# Designing a nanobody against archease

The binder covers a surface of archease from Flavobacteriaceae that is built mainly of helix, with neighbouring strands and a little loop. Acidic, small polar and hydrophobic side chains lie close together there.

Target sequence: MNIRFLAHTADVRMELEGKSLQELYTLAVKGMGEILKKDFCTQSNNFSKNVTVDIHASDYTNLLIDFLSDVLSISYVEKAIFCSVHILEFSEYNIKAEIKGSDVKMFDEEIKAVTYHEANVYKDKEDQIWKTCIIFDI

Starting nanobody (VHH) sequence: QVQLVESGGGLVQPRGSLRLSCAASGFTSSIRSISWYRQAPGKEREMVSTIVISSGLTNYSDSVKGRFTISRDNAKNTVYLHMNSLKPEDTAVYYCNAMARGGNPWGQGTQVTVSS

In silico complex, binder last:
């Protein structure tokens, strides 16, 4: 009797909470970095790579998805993982930020997309904390 | 939705040049990056070059570095691949691909043939 398990692409769900939208967006970048390479950001404190990102979108949810998608694209182009976000401008319709990170030799996972499926950035009325769930297509 | 259309392929002599175009239409404001890929007969599709739309940052595969240049024209919603010093091993169907909200669409491809 032979049993086989085939390789299978799975989604990764990232749930986040932040005291502010700025914190939520910062945690989102760190969380995506954790998917790309486990513990990379916690093991690195000297971030030599710095890129400015300037994104416009229609609302906070789409803005977050577009921001993460841009950071992901830059990570692949630069062969780097970004861990720090310094926000320069922020509104419902735009984010301008400096992202900081370090070169990486090899990613642990390839993220194919940051999906907007069921994405929702909201402030929980009970605890007044900003929350979201982001799905990555691996 | 984003749609991509490649053009500019053709037959060229070795050490010649071509410029490919990737014209984007539809919801182009959602595009984060445009990449060129190529696929030769019997081979897997491989990355050639990427441009990040917001920042202009670029990347090239080792096989084309120094010979190819990716650029963009925001007014025309078009990304170009300038191919110089072409070699027979550059013969392939060239595709563009976008990372965009709602998906990662592909163009239909344009044939580049470098005669031996």
């Amino acid at each position: 009797m032979n049993i086989r398990f085939l390789a299978h692409t799975a989604d990764v769900r990232m749930e986040l909470e932040g005291k502010s939208l700025q914190e939520l967006y910062t945690l989102a970048v760190k969380g995506m970095g954790e998917i790309l390479k486990k513990d990379f950001c916690t093991q690195s404190n000297n971030f030599s790579k710095n890129v400015t990102v300037d994104i416009h979108a229609s609302d906070y949810t789409n803005l977050l998805i577009d921001f993460l998608s841009d950071v992901l694209s830059i990570s692949y182009v630069e062969k780097a993982i970004f861990c720090s976000v310094h926000i320069l401008e922020f509104s419902e319709y735009n984010i301008k930020a400096e992202i900081k990170g370090s070169d990486v030799k090899m990613f642990d996972e390839e993220i194919k997309a940051v999906t907007y499926h069921e994405a929702n950035v909201y402030k929980d009325k009970e605890d007044q904390i900003w929350k979201t769930c982001i799905i990555f297509d691996i | 939705q984003v749609q991509l259309v490649e053009s500019g392929g053709g037959l060229v002599q070795p050490r010649g040049s071509l410029r490919l175009s990737c014209a984007a239409s539809g919801f182009t404001s959602s595009i984060r990056s445009i990449s060129w890929y190529r696929q030769a007969p019997g081979k897997e599709r491989e990355m050639v070059s990427t441009i990040v739309i917001s920042s202009g940052l670029t990347n090239y595969s080792d096989s084309v570095k120094g010979r190819f240049t990716i650029s963009r024209d925001n007014a025309k919603n078009t990304v170009y691949l300038h191919m110089n010093s072409l070699k027979p091993e550059d013969t392939a169907v060239y595709y563009c691909n976008a990372m965009a909200r709602g998906g990662n669409p592909w163009g239909q491809g344009t044939q580049v043939t470098v005669s031996s």

Numbering runs sequentially along each chain and follows no antibody scheme. Every structure here is a model, and every verdict on binding comes from a computed assessment of the interface, with nothing measured. Each variant is made from, and compared with, the best design so far, called the parent.

The target's helical part runs from N62 to E78 and includes the acids D66 and D70, the small S69 and S73, and the hydrophobic L72, I74 and V77. Strands contribute V51, V53, K112 and A113, and a loop contributes Y116.

## R32N/R101L/G102M

Binder R32, in CDR1, lies against target D66, S69 and D70 and forms a salt bridge with D70. In CDR3, R101 pairs with target D66 and touches N62 and Y116, while G102 only grazes Y116.

The variant's predicted affinity is far lower than the parent's, and the mutations are dropped. No reliable binding pose emerges. Removing two positive charges from an acidic patch is a plausible cause, although the three changes cannot be separated.

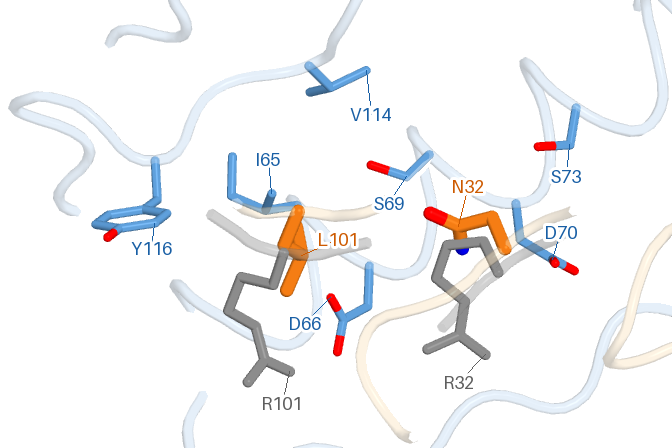
R32N and R101L near target D66, D70 and Y116, with old side chains in gray, new ones in orange and target residues in blue. The close-ups each come from a single predicted structure, whose polar contacts are dashed; the text follows the consensus of the predictions, so the two can differ.

## V52P/S54Q/N104H

In CDR2, binder V52 rests on target S73, I74 and V77, and S54 hydrogen-bonds to D70. Binder N104, in CDR3, hydrogen-bonds to the backbone of target K112.

The predicted outcome is a large loss of affinity, so the parent stays. The model cannot place this variant with confidence. Proline restricts the backbone, and the other two mutations alter the reach of hydrogen-bonding groups, so any of them could be responsible.

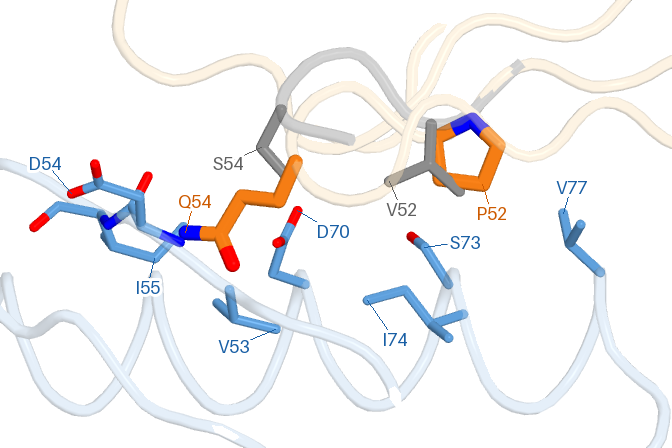
S54Q and V52P, laid onto the earlier design's pose, near target D70, S73, I74 and V77.

## T28V/S33R/M99F

Binder T28, in CDR1, makes no lasting contact with the target. S33, in the same loop, hydrogen-bonds to target S73, and M99, in CDR3, lies on target S69 and L72.

As far as predicted binding goes, the combination is beneficial, and it becomes the parent. V28 remains out of steady contact. R33 keeps the hydrogen bond and also leans on target S73 and Y76, while F99 extends the methionine's contacts to K112 and A113. A broad aromatic ring may suit this gap between helix and strand, but the credit belongs to the set.

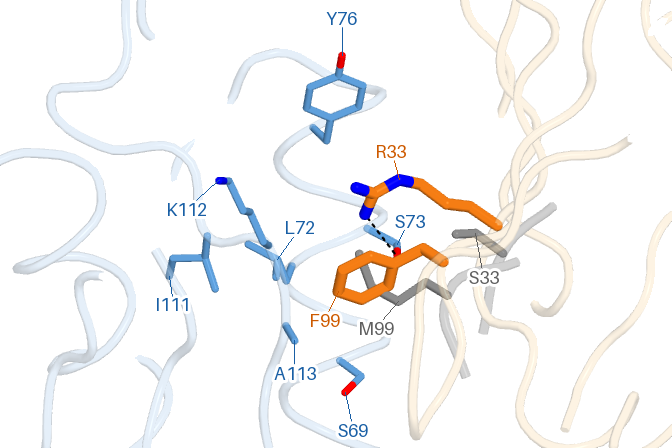
M99F and S33R near target S69, L72, S73, Y76, K112 and A113.

## L57Y

Binder L57, in CDR2, sits against target V51, I74 and E78, where a strand meets the helix.

This binder is predicted to bind much more weakly than the parent and is discarded. It has no dependable pose. Tyrosine is longer and more rigid than leucine and carries a hydroxyl, so it may fit poorly in this largely aliphatic spot.

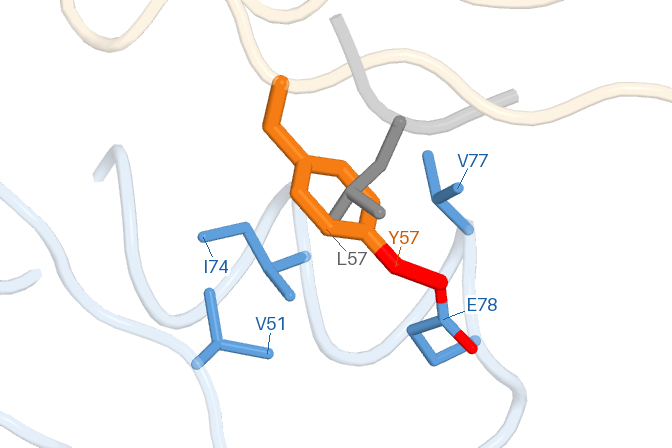
L57Y near target V51, I74, V77 and E78.

## R33S

Binder R33 hydrogen-bonds to target S73 and lies against S73 and Y76. The mutation restores the original serine while keeping V28 and F99.

Versus the parent, the variant is predicted to be the weaker binder, so R33 stays. S33 only brushes target S73, and binder F99 loses its contact with K112. The arginine appears to help in this particular parent, perhaps through its extra reach.

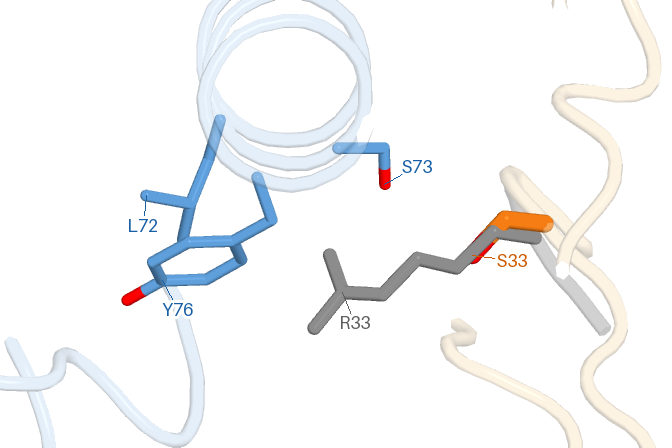
R33S near target L72, S73 and Y76.

## L57D

The leucine that touches target V51, I74 and E78 is replaced with a short, acidic side chain.

Modelled affinity is far below the parent's, and L57 is retained. No trustworthy pose is found. The likely difficulty is twofold: a carboxylate is costly to bury beside valine and isoleucine, and it would repel target E78.

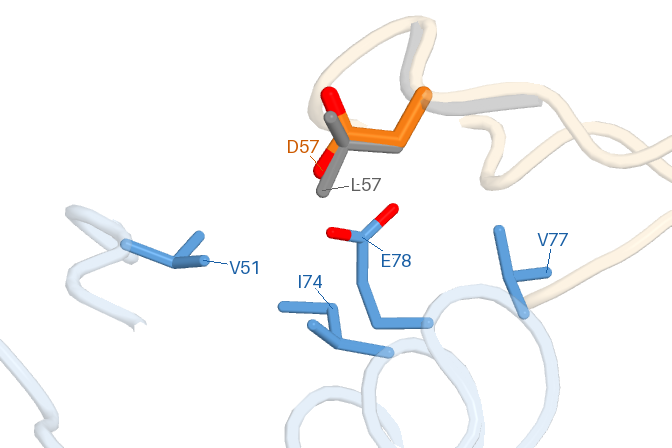
L57D, laid onto the earlier design's pose, near target V51, I74, V77 and E78.

## R33A/T50Q/N104W

Binder R33 contacts target S73 and Y76, T50 in CDR2 rests on target V77, and N104 bonds to the backbone of target K112.

The prediction is a large loss of affinity, and the set is rejected. Again the pose is uncertain. Glutamine could crowd V77, and tryptophan replaces a small amide with a bulky ring, but this variant cannot assign blame to any one mutation.

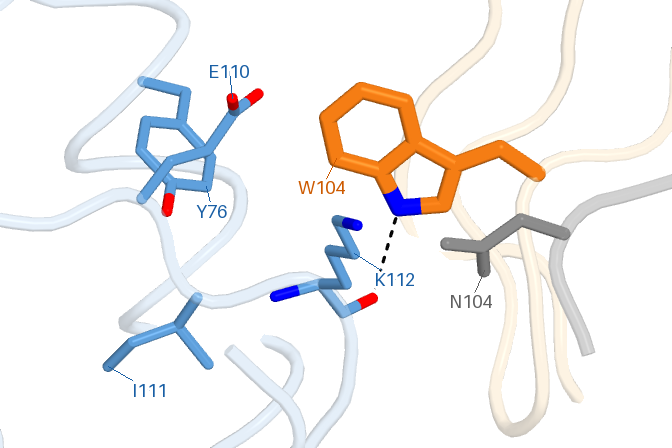
N104W near target Y76, E110, I111 and K112.

## S55V

Binder S55 lies in CDR2 and has no steady contact with the target.

For binding, the mutation is computed to be beneficial, and V55 is carried forward. The valine reaches target I74. Elsewhere, binder L57 gives up its contact with I74, and R32 makes a salt bridge with target D70 that the immediate parent lacks. The gain probably comes from putting a compact hydrophobic group beside a hydrophobic part of the helix, at a position that was contributing little.

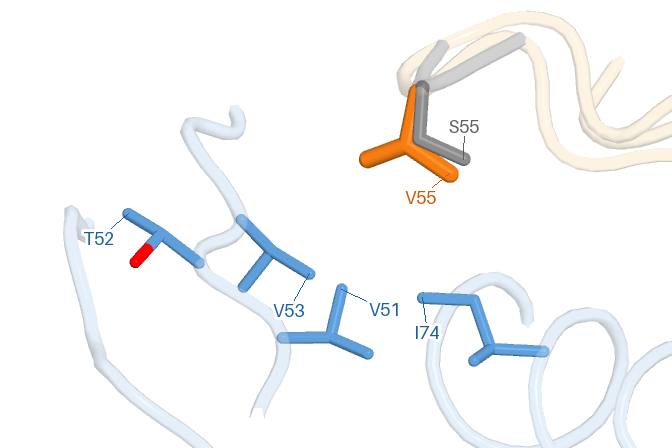
S55V near target V51, T52, V53 and I74.

## R33S in the V55 background

In the current parent, binder R33 hydrogen-bonds to and rests on target S73, without a steady contact to Y76.

The serine variant is predicted to bind about as strongly as the parent, which is kept. As before, S33 hardly reaches target S73, and binder F99 loses K112. The same mutation was costly before V55 arrived, which suggests that the value of a side chain depends on the rest of the interface.

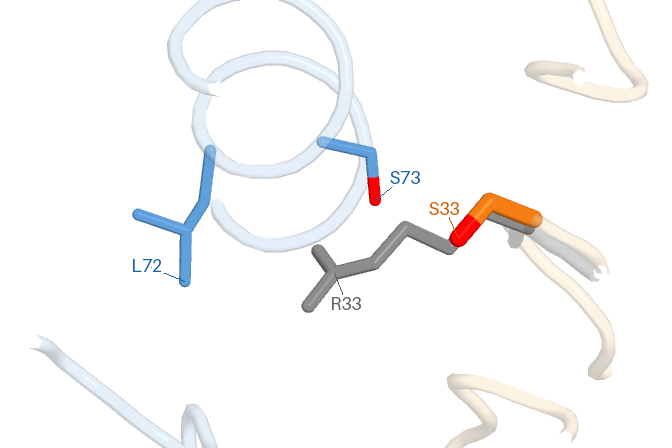
R33S near target L72 and S73.

## R101N

Binder R101 forms a salt bridge with target D66 and lies along N62 and Y116.

Against the parent, this variant is expected to be much the weaker binder, and R101 remains. N101 hydrogen-bonds to target D66, S69 and Y116 and still rests on Y116. Binder R32 picks up a salt bridge with D66, while F99 loses S69. The new hydrogen bonds look attractive, but a short neutral amide apparently cannot replace a long, positively charged side chain here.

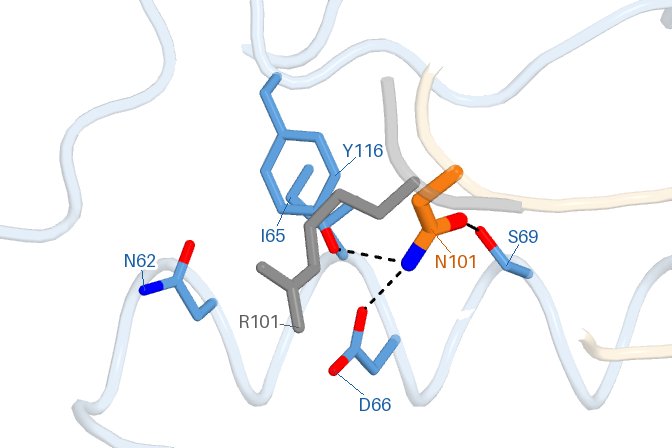
R101N near target N62, I65, D66, S69 and Y116.

## V52I

Binder V52 sits on target S73, I74 and V77. Isoleucine adds a single carbon to it.

The variant's computed affinity is far lower than the parent's, so valine stays. I52 touches the same three residues, but its neighbours shift. Binder R32 loses target S69, R33 no longer rests on S73, and T50 loses V77, although R32 gains a salt bridge with D66 and L57 regains I74. The extra bulk may prop the binder slightly off the helix.

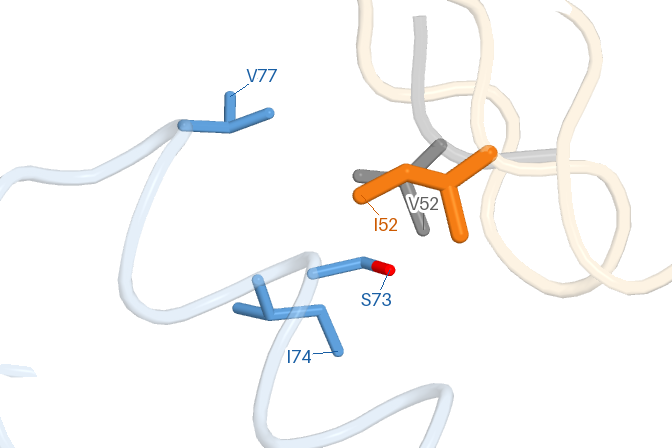
V52I near target S73, I74 and V77.

## R33A

Binder R33, still bonded to and lying against target S73, is cut back to a methyl group, this time with no other mutation.

The predicted outcome is a gain of affinity, and A33 enters the parent. Alanine makes only a glancing contact with target S73. Binder R32 gains a salt bridge with D66, V55 reaches target V53, and F99 loses K112. A small side chain may let the neighbouring loops settle better, though the local contacts do not explain why alanine helps when serine does not. The result also suggests that T50Q or N104W, or both, caused the earlier triple variant's predicted loss.

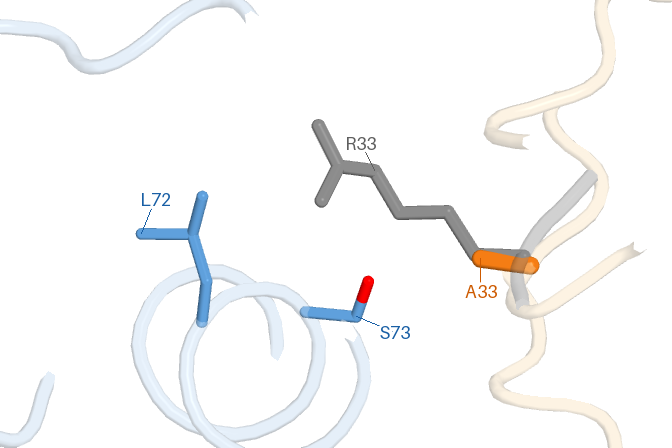
R33A near target L72 and S73.

## N59F

Binder N59, at the end of CDR2, rests on target V77.

In terms of predicted binding, the mutation is strongly detrimental, and it is left behind. The model finds no convincing pose. Although V77 is hydrophobic, a phenyl ring may be too large here, and it cannot make the backbone hydrogen bond that N59 makes to V77 in the starting design.

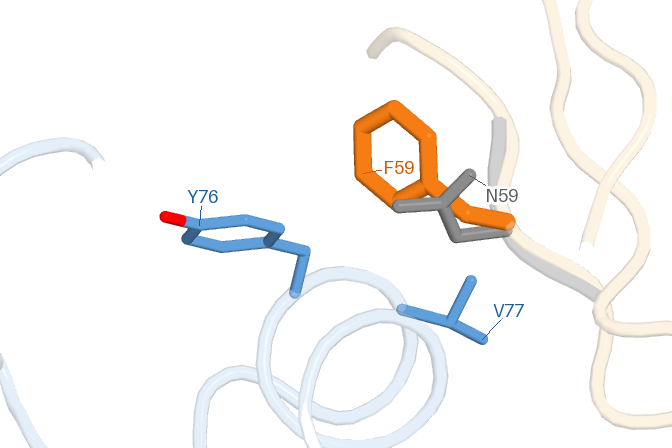
N59F, laid onto the earlier design's pose, near target Y76 and V77.

## V52F

The valine lying on target S73, I74 and V77 is exchanged for an aromatic residue.

This binder is expected to bind far more weakly than the parent, which carries on unchanged. It cannot be placed reliably. Together with V52I, this points to a site with little spare room.

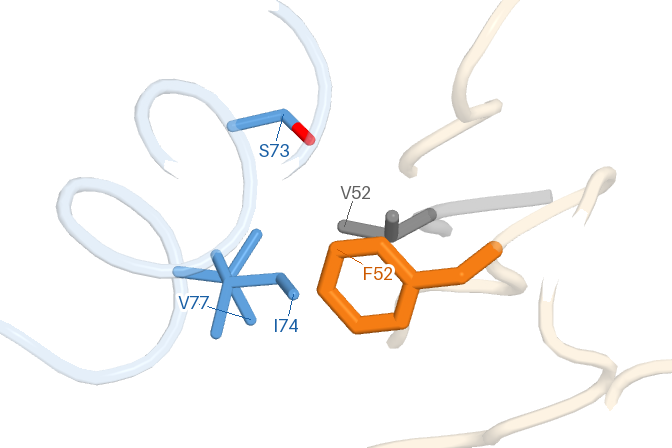
V52F near target S73, I74 and V77.

## G102Q

Binder G102, in CDR3, makes only a faint contact with target Y116.

Versus the parent, the variant is predicted to be about an equally good binder, and glycine is kept. Q102 does lie against Y116. The contact is probably too peripheral to matter, or is offset by the cost of ordering a flexible side chain.

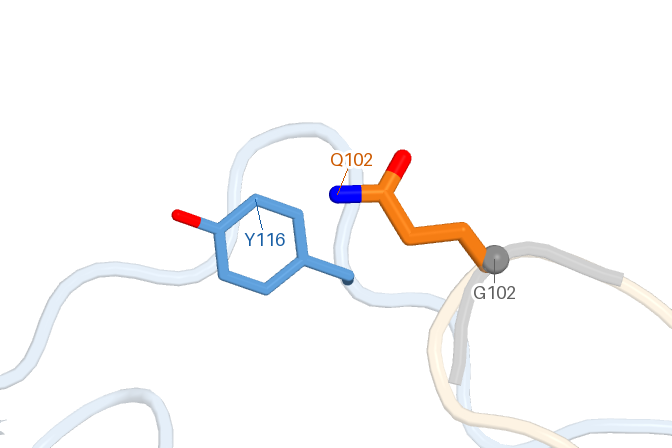
G102Q near target Y116.

## V52A

Binder V52, in contact with target S73, I74 and V77, is shortened by two carbons.

Predicted affinity falls far below the parent's, so V52 stays. Alanine scarcely reaches any of the three residues. Binder R32 loses its salt bridge with target D70 and V55 loses V53, while F99 gains S73. With both larger and smaller side chains faring badly, valine seems to fill this space closely.

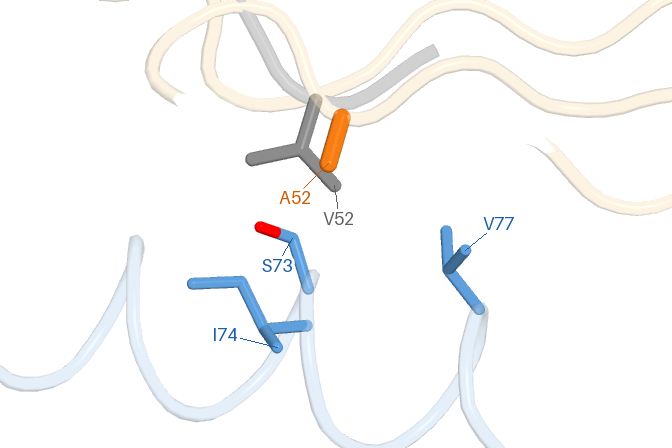
V52A near target S73, I74 and V77.

## L57A

Binder L57, which lies against target V51, I74 and E78 in this parent, is trimmed to alanine.

The predicted outcome is a loss of affinity, and leucine is retained. A57 only skims target V77 and E78. Binder R32 gains contact with D70 but loses its salt bridge with D66. The loss is milder than with tyrosine or aspartate, suggesting that leaving this spot underfilled costs less than filling it with an unsuitable group.

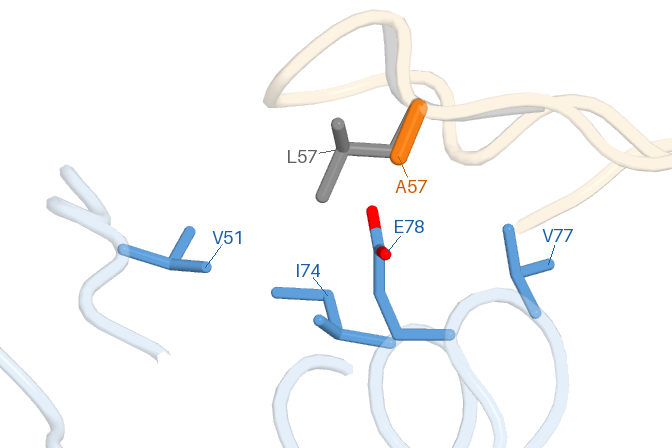
L57A near target V51, I74, V77 and E78.

## The resulting design

The best design overall is the parent established by R33A. It carries T28V/S33A/S55V/M99F relative to the start, is predicted to bind far better, and has a confidently modelled interface.

Final sequence: QVQLVESGGGLVQPRGSLRLSCAASGFVSSIRAISWYRQAPGKEREMVSTIVISVGLTNYSDSVKGRFTISRDNAKNTVYLHMNSLKPEDTAVYYCNAFARGGNPWGQGTQVTVSS

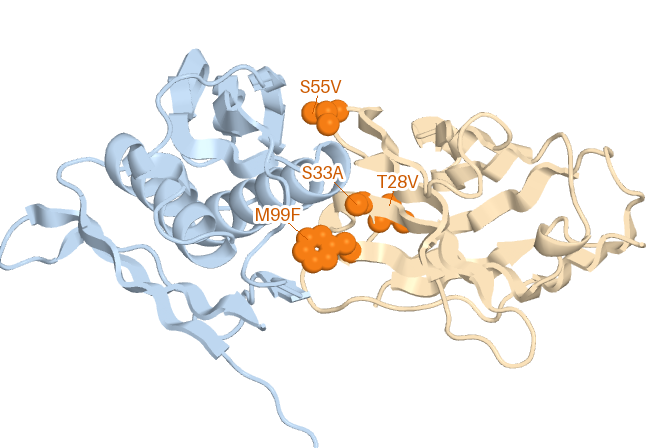
The whole final complex, with the target in pale blue, the binder in pale orange and the side chains that differ from the start as orange spheres.

## What this target wants from a binder

The predictions favor positive charge facing the acidic part of the helix. Binder R32 pairs with target D66 and D70, and R101 pairs with D66 while lying on I65 and Y116. The evidence is most direct for R101, since R32 is changed only in combination.

Over the hydrophobic patch, they favor closely fitted aliphatic side chains in CDR2: V52 on target S73, I74 and V77, V55 on V53 and I74, and L57 on V51, I74 and E78. Binder F99 covers target S69, L72 and A113, although its own benefit is never isolated.

Compact polar residues complete the modelled interface. Binder T50 and N59 rest on target V77, S54 bonds to D70, and N104 bonds to the backbone of K112. Once V55 is present, alanine is preferred at binder position 33, and glutamine at 102 adds no predicted advantage.

The predictions argue against resizing binder V52, putting an acid or a tiny residue at 57, placing aromatic rings at 52, 57 or 59, and trading the charge of R101 for neutral hydrogen bonds.